# Side-chain changes in a nanobody designed against RNA polymerase subunit alpha

The target, DNA-directed RNA polymerase subunit alpha from Pirellulales (possibly a single domain): MSRIPLNQVELANQGMKDRLEMSTAEIGLAVRTTNCLEERGIFTVNDLLHCTREDLLSISNFGEKTLEEVYKSLEKIGFCRPVRPGRPR

The starting nanobody: EVQLVESGGGLVQAGGSLRLSCAASGSISSLNRMGWYRQAPGKQRVVVASISTEGFIYYSNSVKGRFTISRDNAKNTVYLQMNSLKPEDTAVYYCWLLDPGLRQYWGQGTQVTVSS

Co-folded model of the target and the binder:
């Protein structure tokens, strides 16, 4: 009898969907950071992943330290930060 | 440029229901978030609900369980079903769209009045 887990792809997709639906408050961001994001219409992890670095830095009271906080929180739940700022080529 | 046209507001008795619609036209990104904000007299405009093109939904705590947001991506139209309405839901309801680059667009607003 073969026991191929027929739902392994579905479980991976559900885990990803669950993380994308997490609110910015649920991923460990400071209250101040979450408030900045929500005032700009950024409510979920999915919303964050659609923002560029420049988008986020355009937010009032949102500087490089706040951006680092956001990226570290996303990395903890499995989302890599953008590769740049290395040396430009 | 994006234009937003709301419809469906009006006067309703407490406990009643209304359904708002908002159609977006113009240069609309295939990836966006649409939703509703409201502003009561003398108050700040606050979020009610929003939904992304991928179907990720946000509700403010004050409407969760009573309001339902949905969208039709082919028509670029967002809907807000408002059930169990209360006098404190009285406000101008604004359709809202967030584009990539955090560009926001607003409709003219539609009045919702809930009488006791």
């Amino acid at each position: 009898m073969s026991r191929i887990p027929l739902n392994q792809v579905e479980l991976a997709n559900q885990g990803m969907k669950d993380r994308l639906e997490m609110s910015t408050a649920e991923i460990g961001l400071a209250v101040r950071t979450t408030n900045c994001l929500e005032e700009r219409g950024i409510f979920t992890v999915n919303d964050l992943l659609h923002c560029t670095r420049e988008d986020l830095l355009s937010i009032s009271n949102f500087g490089e330290k706040t951006l680092e906080e956001v990226y570290k929180s996303l990395e903890k739940i499995g989302f890599c930060r953008p590769v740049r700022p290395g040396r430009p080529r | 440029e994006v234009q937003l046209v709301e419809s469906g507001g009006g006067l309703v008795q407490a406990g009643g229901s209304l359904r708002l619609s908002c159609a977006a036209s113009g240069s609309i990104s295939s990836l966006n978030r649409m939703g509703w904000y409201r502003q009561a007299p003398g108050k700040q405009r606050v979020v009610v609900a929003s939904i992304s093109t991928e179907g990720f939904i946000y509700y403010s705590n004050s409407v969760k369980g009573r309001f339902t947001i949905s969208r039709d991506n082919a028509k670029n139209t967002v809907y807000l079903q408002m059930n169990s309405l209360k006098p404190e839901d009285t406000a101008v309801y604004y359709c809202w769209l967030l584009d990539p680059g955090l560009r926001q667009y607003w409709g003219q607003g539609t009045q919702v009045t809930v009488s006791s």

The site spans helices and loops of the target. At the start, the binder's CDR1 sets Leu31 against target His50, while its Arg33 lies on Phe43 and forms a salt bridge with Asp47. In CDR2, Glu54 hydrogen-bonds to target Asn46 and His50, and Phe56 rests on Leu20, Glu21 and Asn46. Binder Val47 and Tyr58 also meet Phe43. In CDR3, Trp96 and Leu98 cover target Gly41, with Leu102 beside Arg40. Residues are numbered sequentially along each chain, without an antibody numbering scheme.

All structures and binding effects here are computed, and none is measured. Each variant is compared with the working design, the best one so far.

## 1. Position 102

Binder leucine 102, in CDR3, changes to methionine. The leucine nestles against target Arg40, Ile42, Asp55 and Ile59, and its backbone hydrogen-bonds to Arg40. Probably, the change leaves the binder holding the target less tightly, so leucine stays. No reliable binding pose emerges. Methionine is also nonpolar, but its flexible, unbranched chain may fill this patch less well.

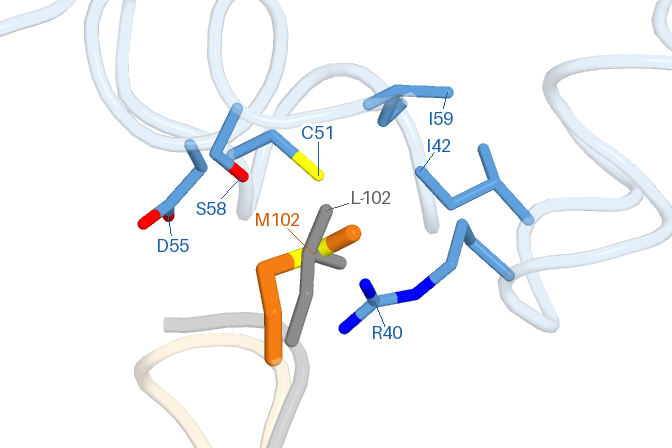
Leucine 102 to methionine near target Arg40, Ile42, Asp55 and Ile59, with the old side chain gray, the new one orange and target residues blue. These views use one predicted model apiece and draw its polar contacts as dashes; the text follows the consensus of the predictions, so the two can differ.

## 2. Position 102

Binder leucine 102, which touches target Ile42 and Asp55 among others, changes to glutamate. This seems to diminish affinity and is not kept. The variant cannot be placed on the target with confidence. A carboxylate would plausibly be unwelcome beside two isoleucines and the like-charged Asp55.

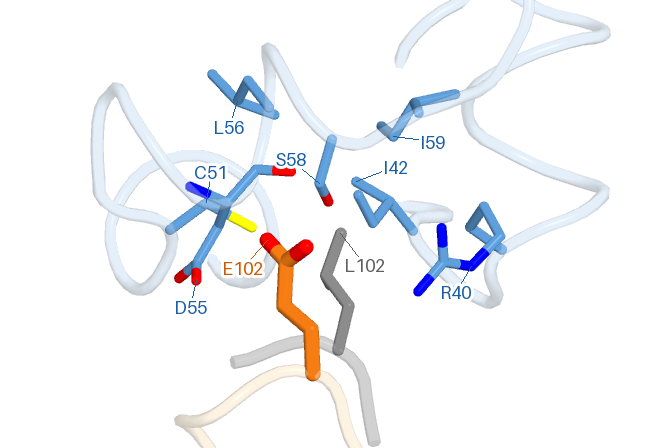
Leucine 102 to glutamate, overlaid on the earlier pose beside target Arg40, Ile42, Asp55 and Ile59.

## 3. Positions 56 and 100

Binder phenylalanine 56 changes to tyrosine, and proline 100 to arginine. Phe56, in CDR2, rests on target Leu20, Glu21 and Asn46, while Pro100, in CDR3, has no lasting target contact. The pair likely favors complex formation by a wide margin, and both changes enter the working design. Tyr56 keeps the ring's contacts and also meets target Lys17, whereas Arg100 finds no consistent partner. This variant alone cannot divide the credit.

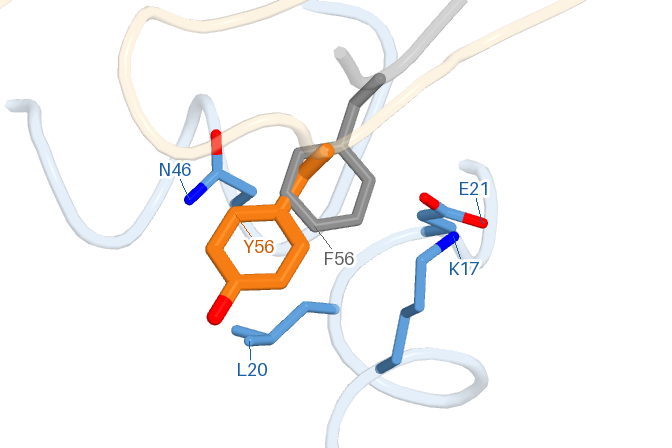
Phenylalanine 56 to tyrosine among target Lys17, Leu20, Glu21 and Asn46.

## 4. Position 56

Binder tyrosine 56, lying on target Lys17, Leu20, Glu21 and Asn46, changes to phenylalanine, with Arg100 retained. The reversal is likely a setback for binding, so tyrosine remains. Phenylalanine touches the same residues, including Lys17, so the contacts do not explain the difference. The comparison does isolate a benefit from the hydroxyl, which perhaps suits the polar surroundings of Leu20.

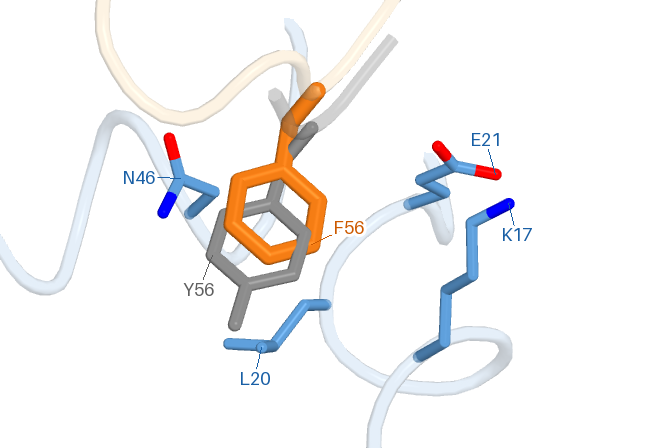
Tyrosine 56 to phenylalanine beside target Lys17, Leu20, Glu21 and Asn46.

## 5. Positions 54 and 102

Binder glutamate 54 changes to alanine, and leucine 102 to tryptophan. Glu54 hydrogen-bonds to target His50, and Leu102 occupies the patch around Ile42. In the presence of both changes, predicted binding appears greatly diminished, and neither is kept. The pose becomes uncertain. Alanine cannot make the side-chain hydrogen bond, and tryptophan may be too bulky; either could be responsible.

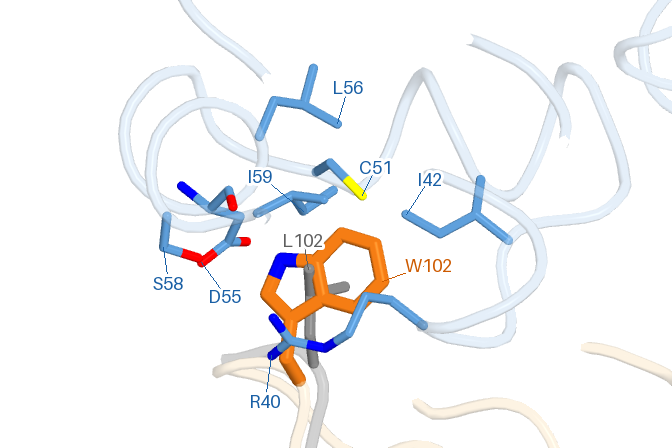
Leucine 102 to tryptophan, superimposed on the earlier pose near target Arg40, Ile42, Asp55 and Ile59.

## 6. Positions 57 and 102

Binder isoleucine 57 changes to asparagine, and leucine 102 to lysine. The backbone of Ile57, in CDR2, hydrogen-bonds to target Glu21, and that of Leu102 to Arg40. With these changes applied, binding is presumably much reduced, and the working design stands. No dependable pose is found. Asparagine might unsettle CDR2, or lysine might bring charge too near the target's isoleucines and Arg40.

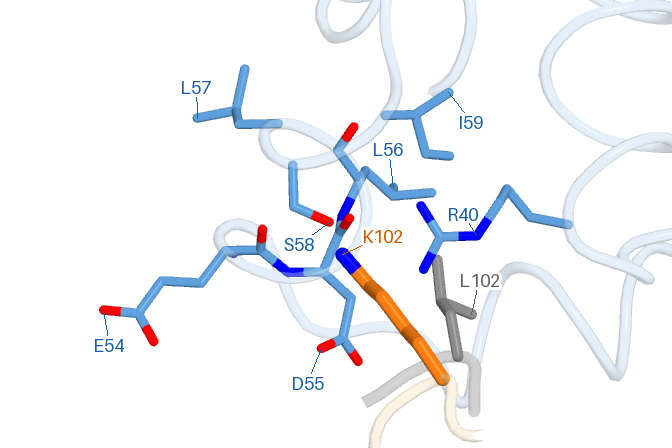
Leucine 102 to lysine, overlaid on the earlier pose near target Arg40, Asp55 and Ile59.

## 7. Positions 52 and 54

In CDR2, binder serine 52 changes to asparagine, and glutamate 54 to isoleucine. Ser52 only grazes target Asn46, while Glu54 bonds to His50. Probably, the pair leaves the binder gripping the target far less tightly, and it is discarded. The complex has no well-defined arrangement. Isoleucine offers His50 no polar side chain, and asparagine may crowd Asn46, but the effects are not separated.

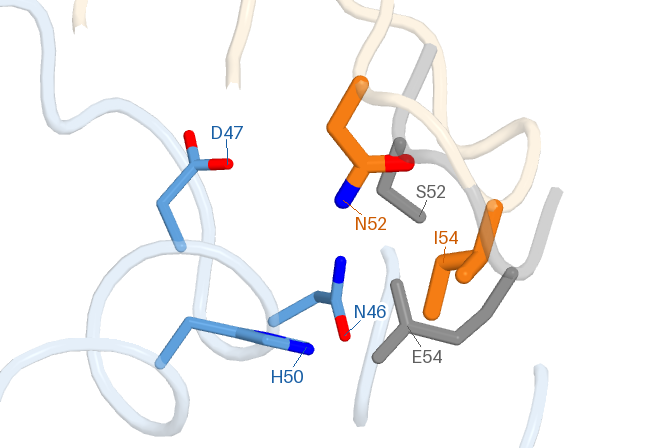
Serine 52 to asparagine and glutamate 54 to isoleucine near target Asn46, Asp47 and His50.

## 8. Positions 31 and 52

Binder leucine 31 changes to isoleucine, and serine 52 to glycine. In the working design, both make only glancing contact, Leu31 with target His50 and Ser52 with Asn46. The combination seems to diminish affinity sharply and is dropped. The binder takes a different pose, in which neither new residue steadily touches the target. Losing such light contacts hardly explains this; altered branching or added backbone flexibility may reshape the loops.

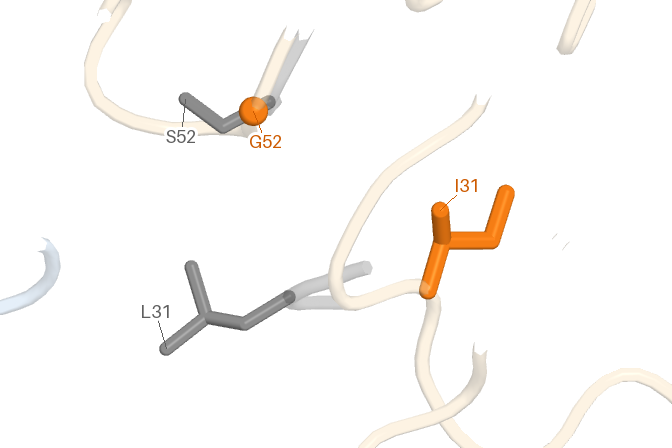
Leucine 31 to isoleucine and serine 52 to glycine, with the earlier binder overlaid on the variant's pose and no target residue near enough to draw.

## 9. Position 102

Binder leucine 102, seated against target Arg40, Ile42, Asp55 and Ile59, changes to glutamine. This likely disfavors complex formation strongly, and leucine is retained. The binder docks differently, with Gln102 merely brushing target Lys17. Glutamine is neutral, which suggests that the original patch needs nonpolar packing and that avoiding charge is not enough.

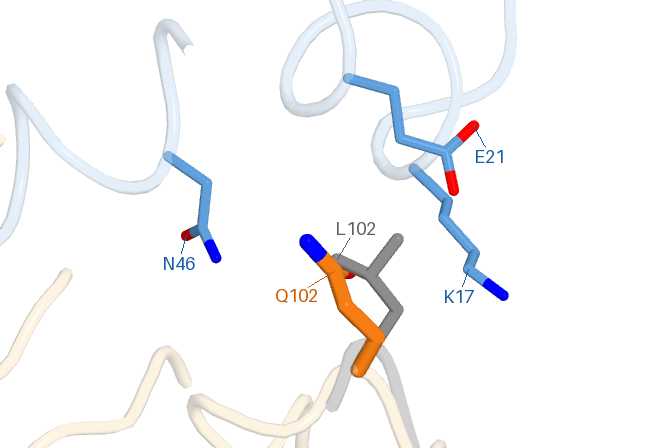
Leucine 102 to glutamine near target Lys17, Glu21 and Asn46, with the earlier binder overlaid on the variant's pose.

## 10. Position 96

Binder tryptophan 96, which covers target Gly41, changes to glutamine. This is likely a major setback for binding and is not adopted. Gln96 makes no persistent contact. Binder Ser50 gains contact with Phe43, and Glu54 a hydrogen bond to Asn46. However, the bonds from binder Arg33 to Asn46 and from Ile57 to Glu21 disappear, as does the contact of Tyr58 with Thr44. A broad ring may both cover the exposed backbone at glycine and brace the surrounding interface.

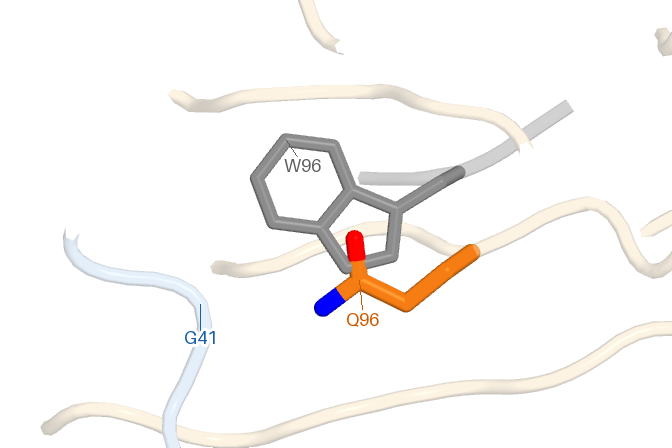
Tryptophan 96 to glutamine beside target Gly41.

## 11. Position 56

Binder tyrosine 56, resting on target Lys17, Leu20, Glu21 and Asn46, changes to arginine. In the presence of arginine, predicted binding appears severely diminished, so Tyr56 stays. No convincing pose results. Although arginine could in principle pair with Glu21, it lacks a ring to lay on Leu20 and may be repelled by Lys17.

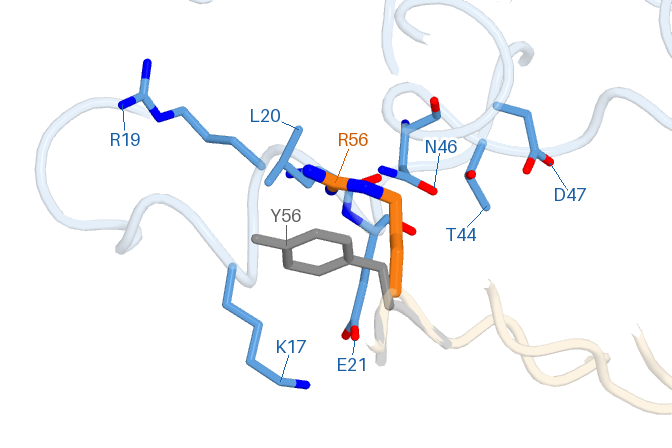
Tyrosine 56 to arginine, superimposed on the earlier pose near target Lys17, Arg19, Leu20, Glu21 and Asn46.

## 12. Position 54

Binder glutamate 54, the hydrogen-bond partner of target His50, changes to tyrosine. With this change applied, binding is presumably far weaker, and glutamate is kept. The binder's placement is unresolved. Because this change is made alone, it shows that position 54 matters in its own right. A bulky phenol probably cannot reproduce the carboxylate's bonding geometry.

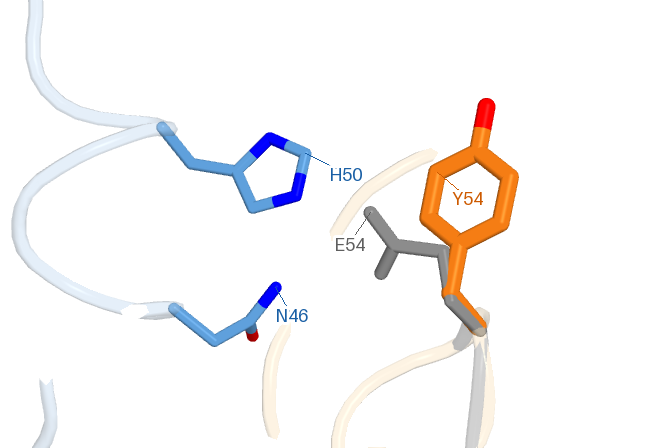
Glutamate 54 to tyrosine, overlaid on the earlier pose beside target Asn46 and His50.

## 13. Positions 98 and 102

In CDR3, binder leucine 98 changes to phenylalanine, and leucine 102 to isoleucine. Leu98 lies on target Gly41, and Leu102 between Arg40 and Ile59. Probably, the pair leaves the binder attached much less tightly, and neither change goes forward. The pose is again unreliable. Both replacements are hydrophobic, so shape is the likelier problem, though either position could be the source.

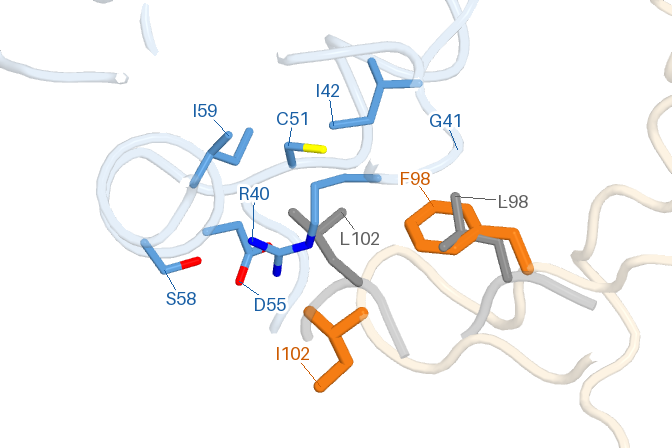
Leucine 98 to phenylalanine and leucine 102 to isoleucine near target Arg40, Gly41, Ile42 and Asp55.

## 14. Position 52

Binder serine 52, in faint contact with target Asn46, changes to alanine. This seems to enhance affinity, and Ala52 joins the working design. Alanine touches Asn46 just as lightly, while binder Leu31 settles more fully against His50. The contacts give only a partial explanation. A methyl group may fit without needing a hydrogen-bond partner, while restraining the backbone more than glycine would.

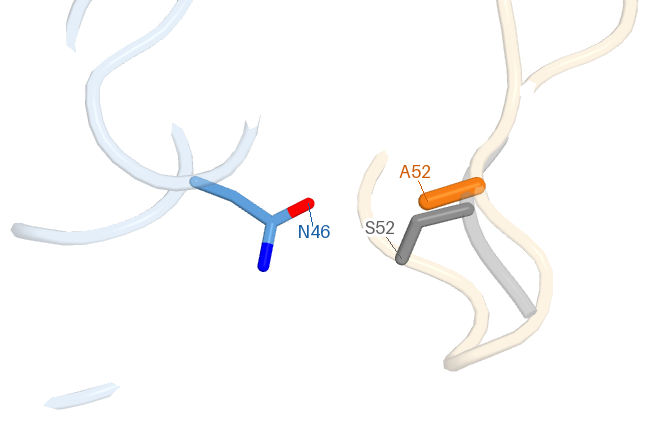
Serine 52 to alanine beside target Asn46.

## 15. Positions 56 and 101

Binder tyrosine 56 changes to serine, and glycine 101 to histidine. Tyr56 covers the surface around target Leu20, while Gly101, in CDR3, skims Arg40 and Asp55. Together they likely disfavor complex formation heavily, and both are set aside. No trustworthy pose is obtained. Serine keeps a hydroxyl but loses the ring, and histidine may strain or crowd CDR3; their shares are unknown.

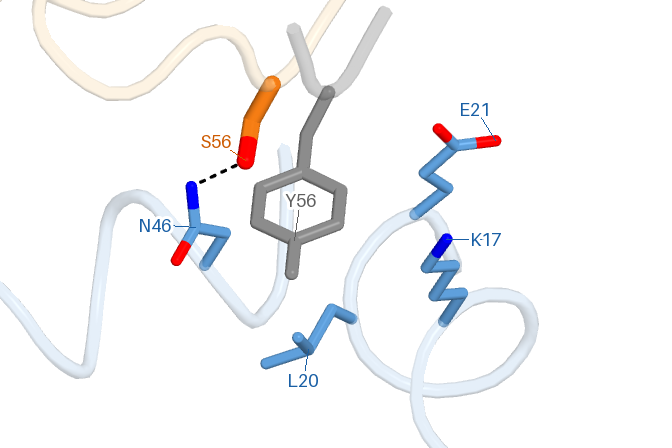
Tyrosine 56 to serine among target Lys17, Leu20, Glu21 and Asn46.

## 16. Position 98

Binder leucine 98, which lies on target Gly41, changes to arginine. This is likely an improvement in binding, and Arg98 enters the working design. Arginine still covers Gly41, and it adds a hydrogen bond to that residue's backbone and a salt bridge with Asp47. Its length and charged tip plausibly satisfy polar groups that leucine cannot.

Elsewhere, binder Arg33 and Ser50 gain contact with target Phe43, and Tyr58 with Ser23. Binder Leu31, Tyr37 and Tyr58 lose their packing against His50, Phe43 and Thr44, respectively.

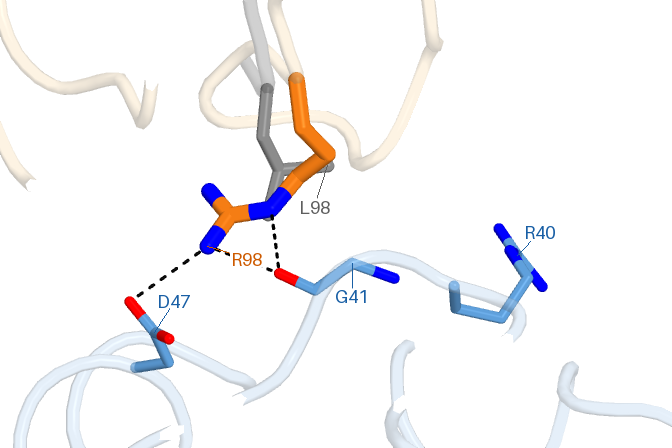
Leucine 98 to arginine near target Arg40, Gly41 and Asp47.

## 17. Positions 57 and 102

Binder isoleucine 57 changes to valine, and leucine 102 to glycine. Ile57 bonds to target Glu21 through its backbone, and Leu102 now rests on Arg40, Ile42 and Asp55. In the presence of this pair, predicted binding appears much diminished, so the working design is unchanged. No pose can be assigned with confidence. Removing the whole leucine side chain is the more drastic change, but an effect of valine cannot be excluded.

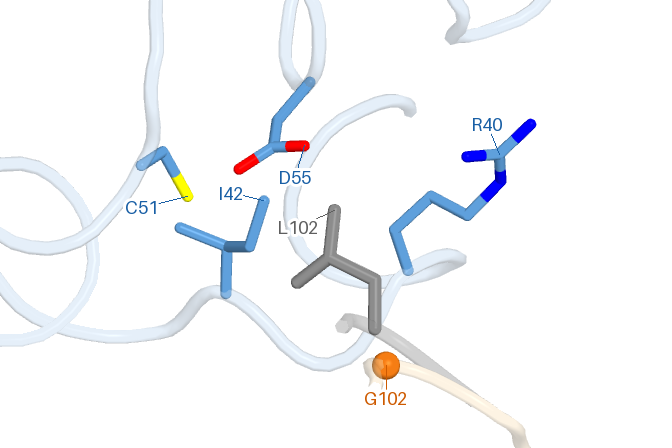
Leucine 102 to glycine beside target Arg40, Ile42, Cys51 and Asp55.

## The best design and what the target favors

The best design overall is variant 16: EVQLVESGGGLVQAGGSLRLSCAASGSISSLNRMGWYRQAPGKQRVVVASIATEGYIYYSNSVKGRFTISRDNAKNTVYLQMNSLKPEDTAVYYCWLRDRGLRQYWGQGTQVTVSS

It carries serine 52 to alanine, phenylalanine 56 to tyrosine, leucine 98 to arginine and proline 100 to arginine. It is predicted to bind far better than the starting nanobody, with a confidently modelled interface.

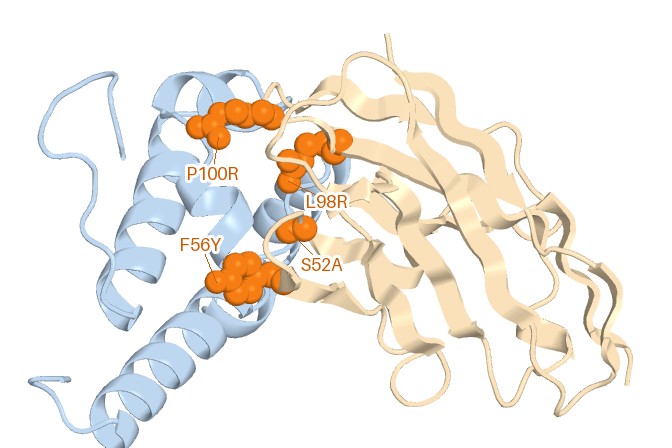
The final complex, with the target pale blue, the binder pale orange and side chains that differ from the start as orange spheres.

The predictions favor a binder that surrounds target Gly41 and Phe43 and pairs with the polar residues nearby. Binder Trp96 supplies a large ring over both, and Arg33, Val47, Ser50 and Tyr58 also meet Phe43. Arginines at 33 and 98 form salt bridges with target Asp47, and the Gln104 side of CDR3 hydrogen-bonds to the backbone of Glu39. Of these positions, only 96 and 98 are varied here.

In CDR2, the predictions favor a small alanine at 52, glutamate at 54 for target Asn46 and His50, and tyrosine at 56 over Leu20. Binder Ile57 adds a backbone bond to Glu21. In CDR3, position 102 calls for leucine's compact, nonpolar shape against target Arg40, Ile42 and Asp55. The role of binder Arg100 remains unresolved.

The predictions argue against removing the ring at 56 or 96, trading the carboxylate at 54 for a bulky side chain, and replacing Leu102, even with another hydrophobic residue.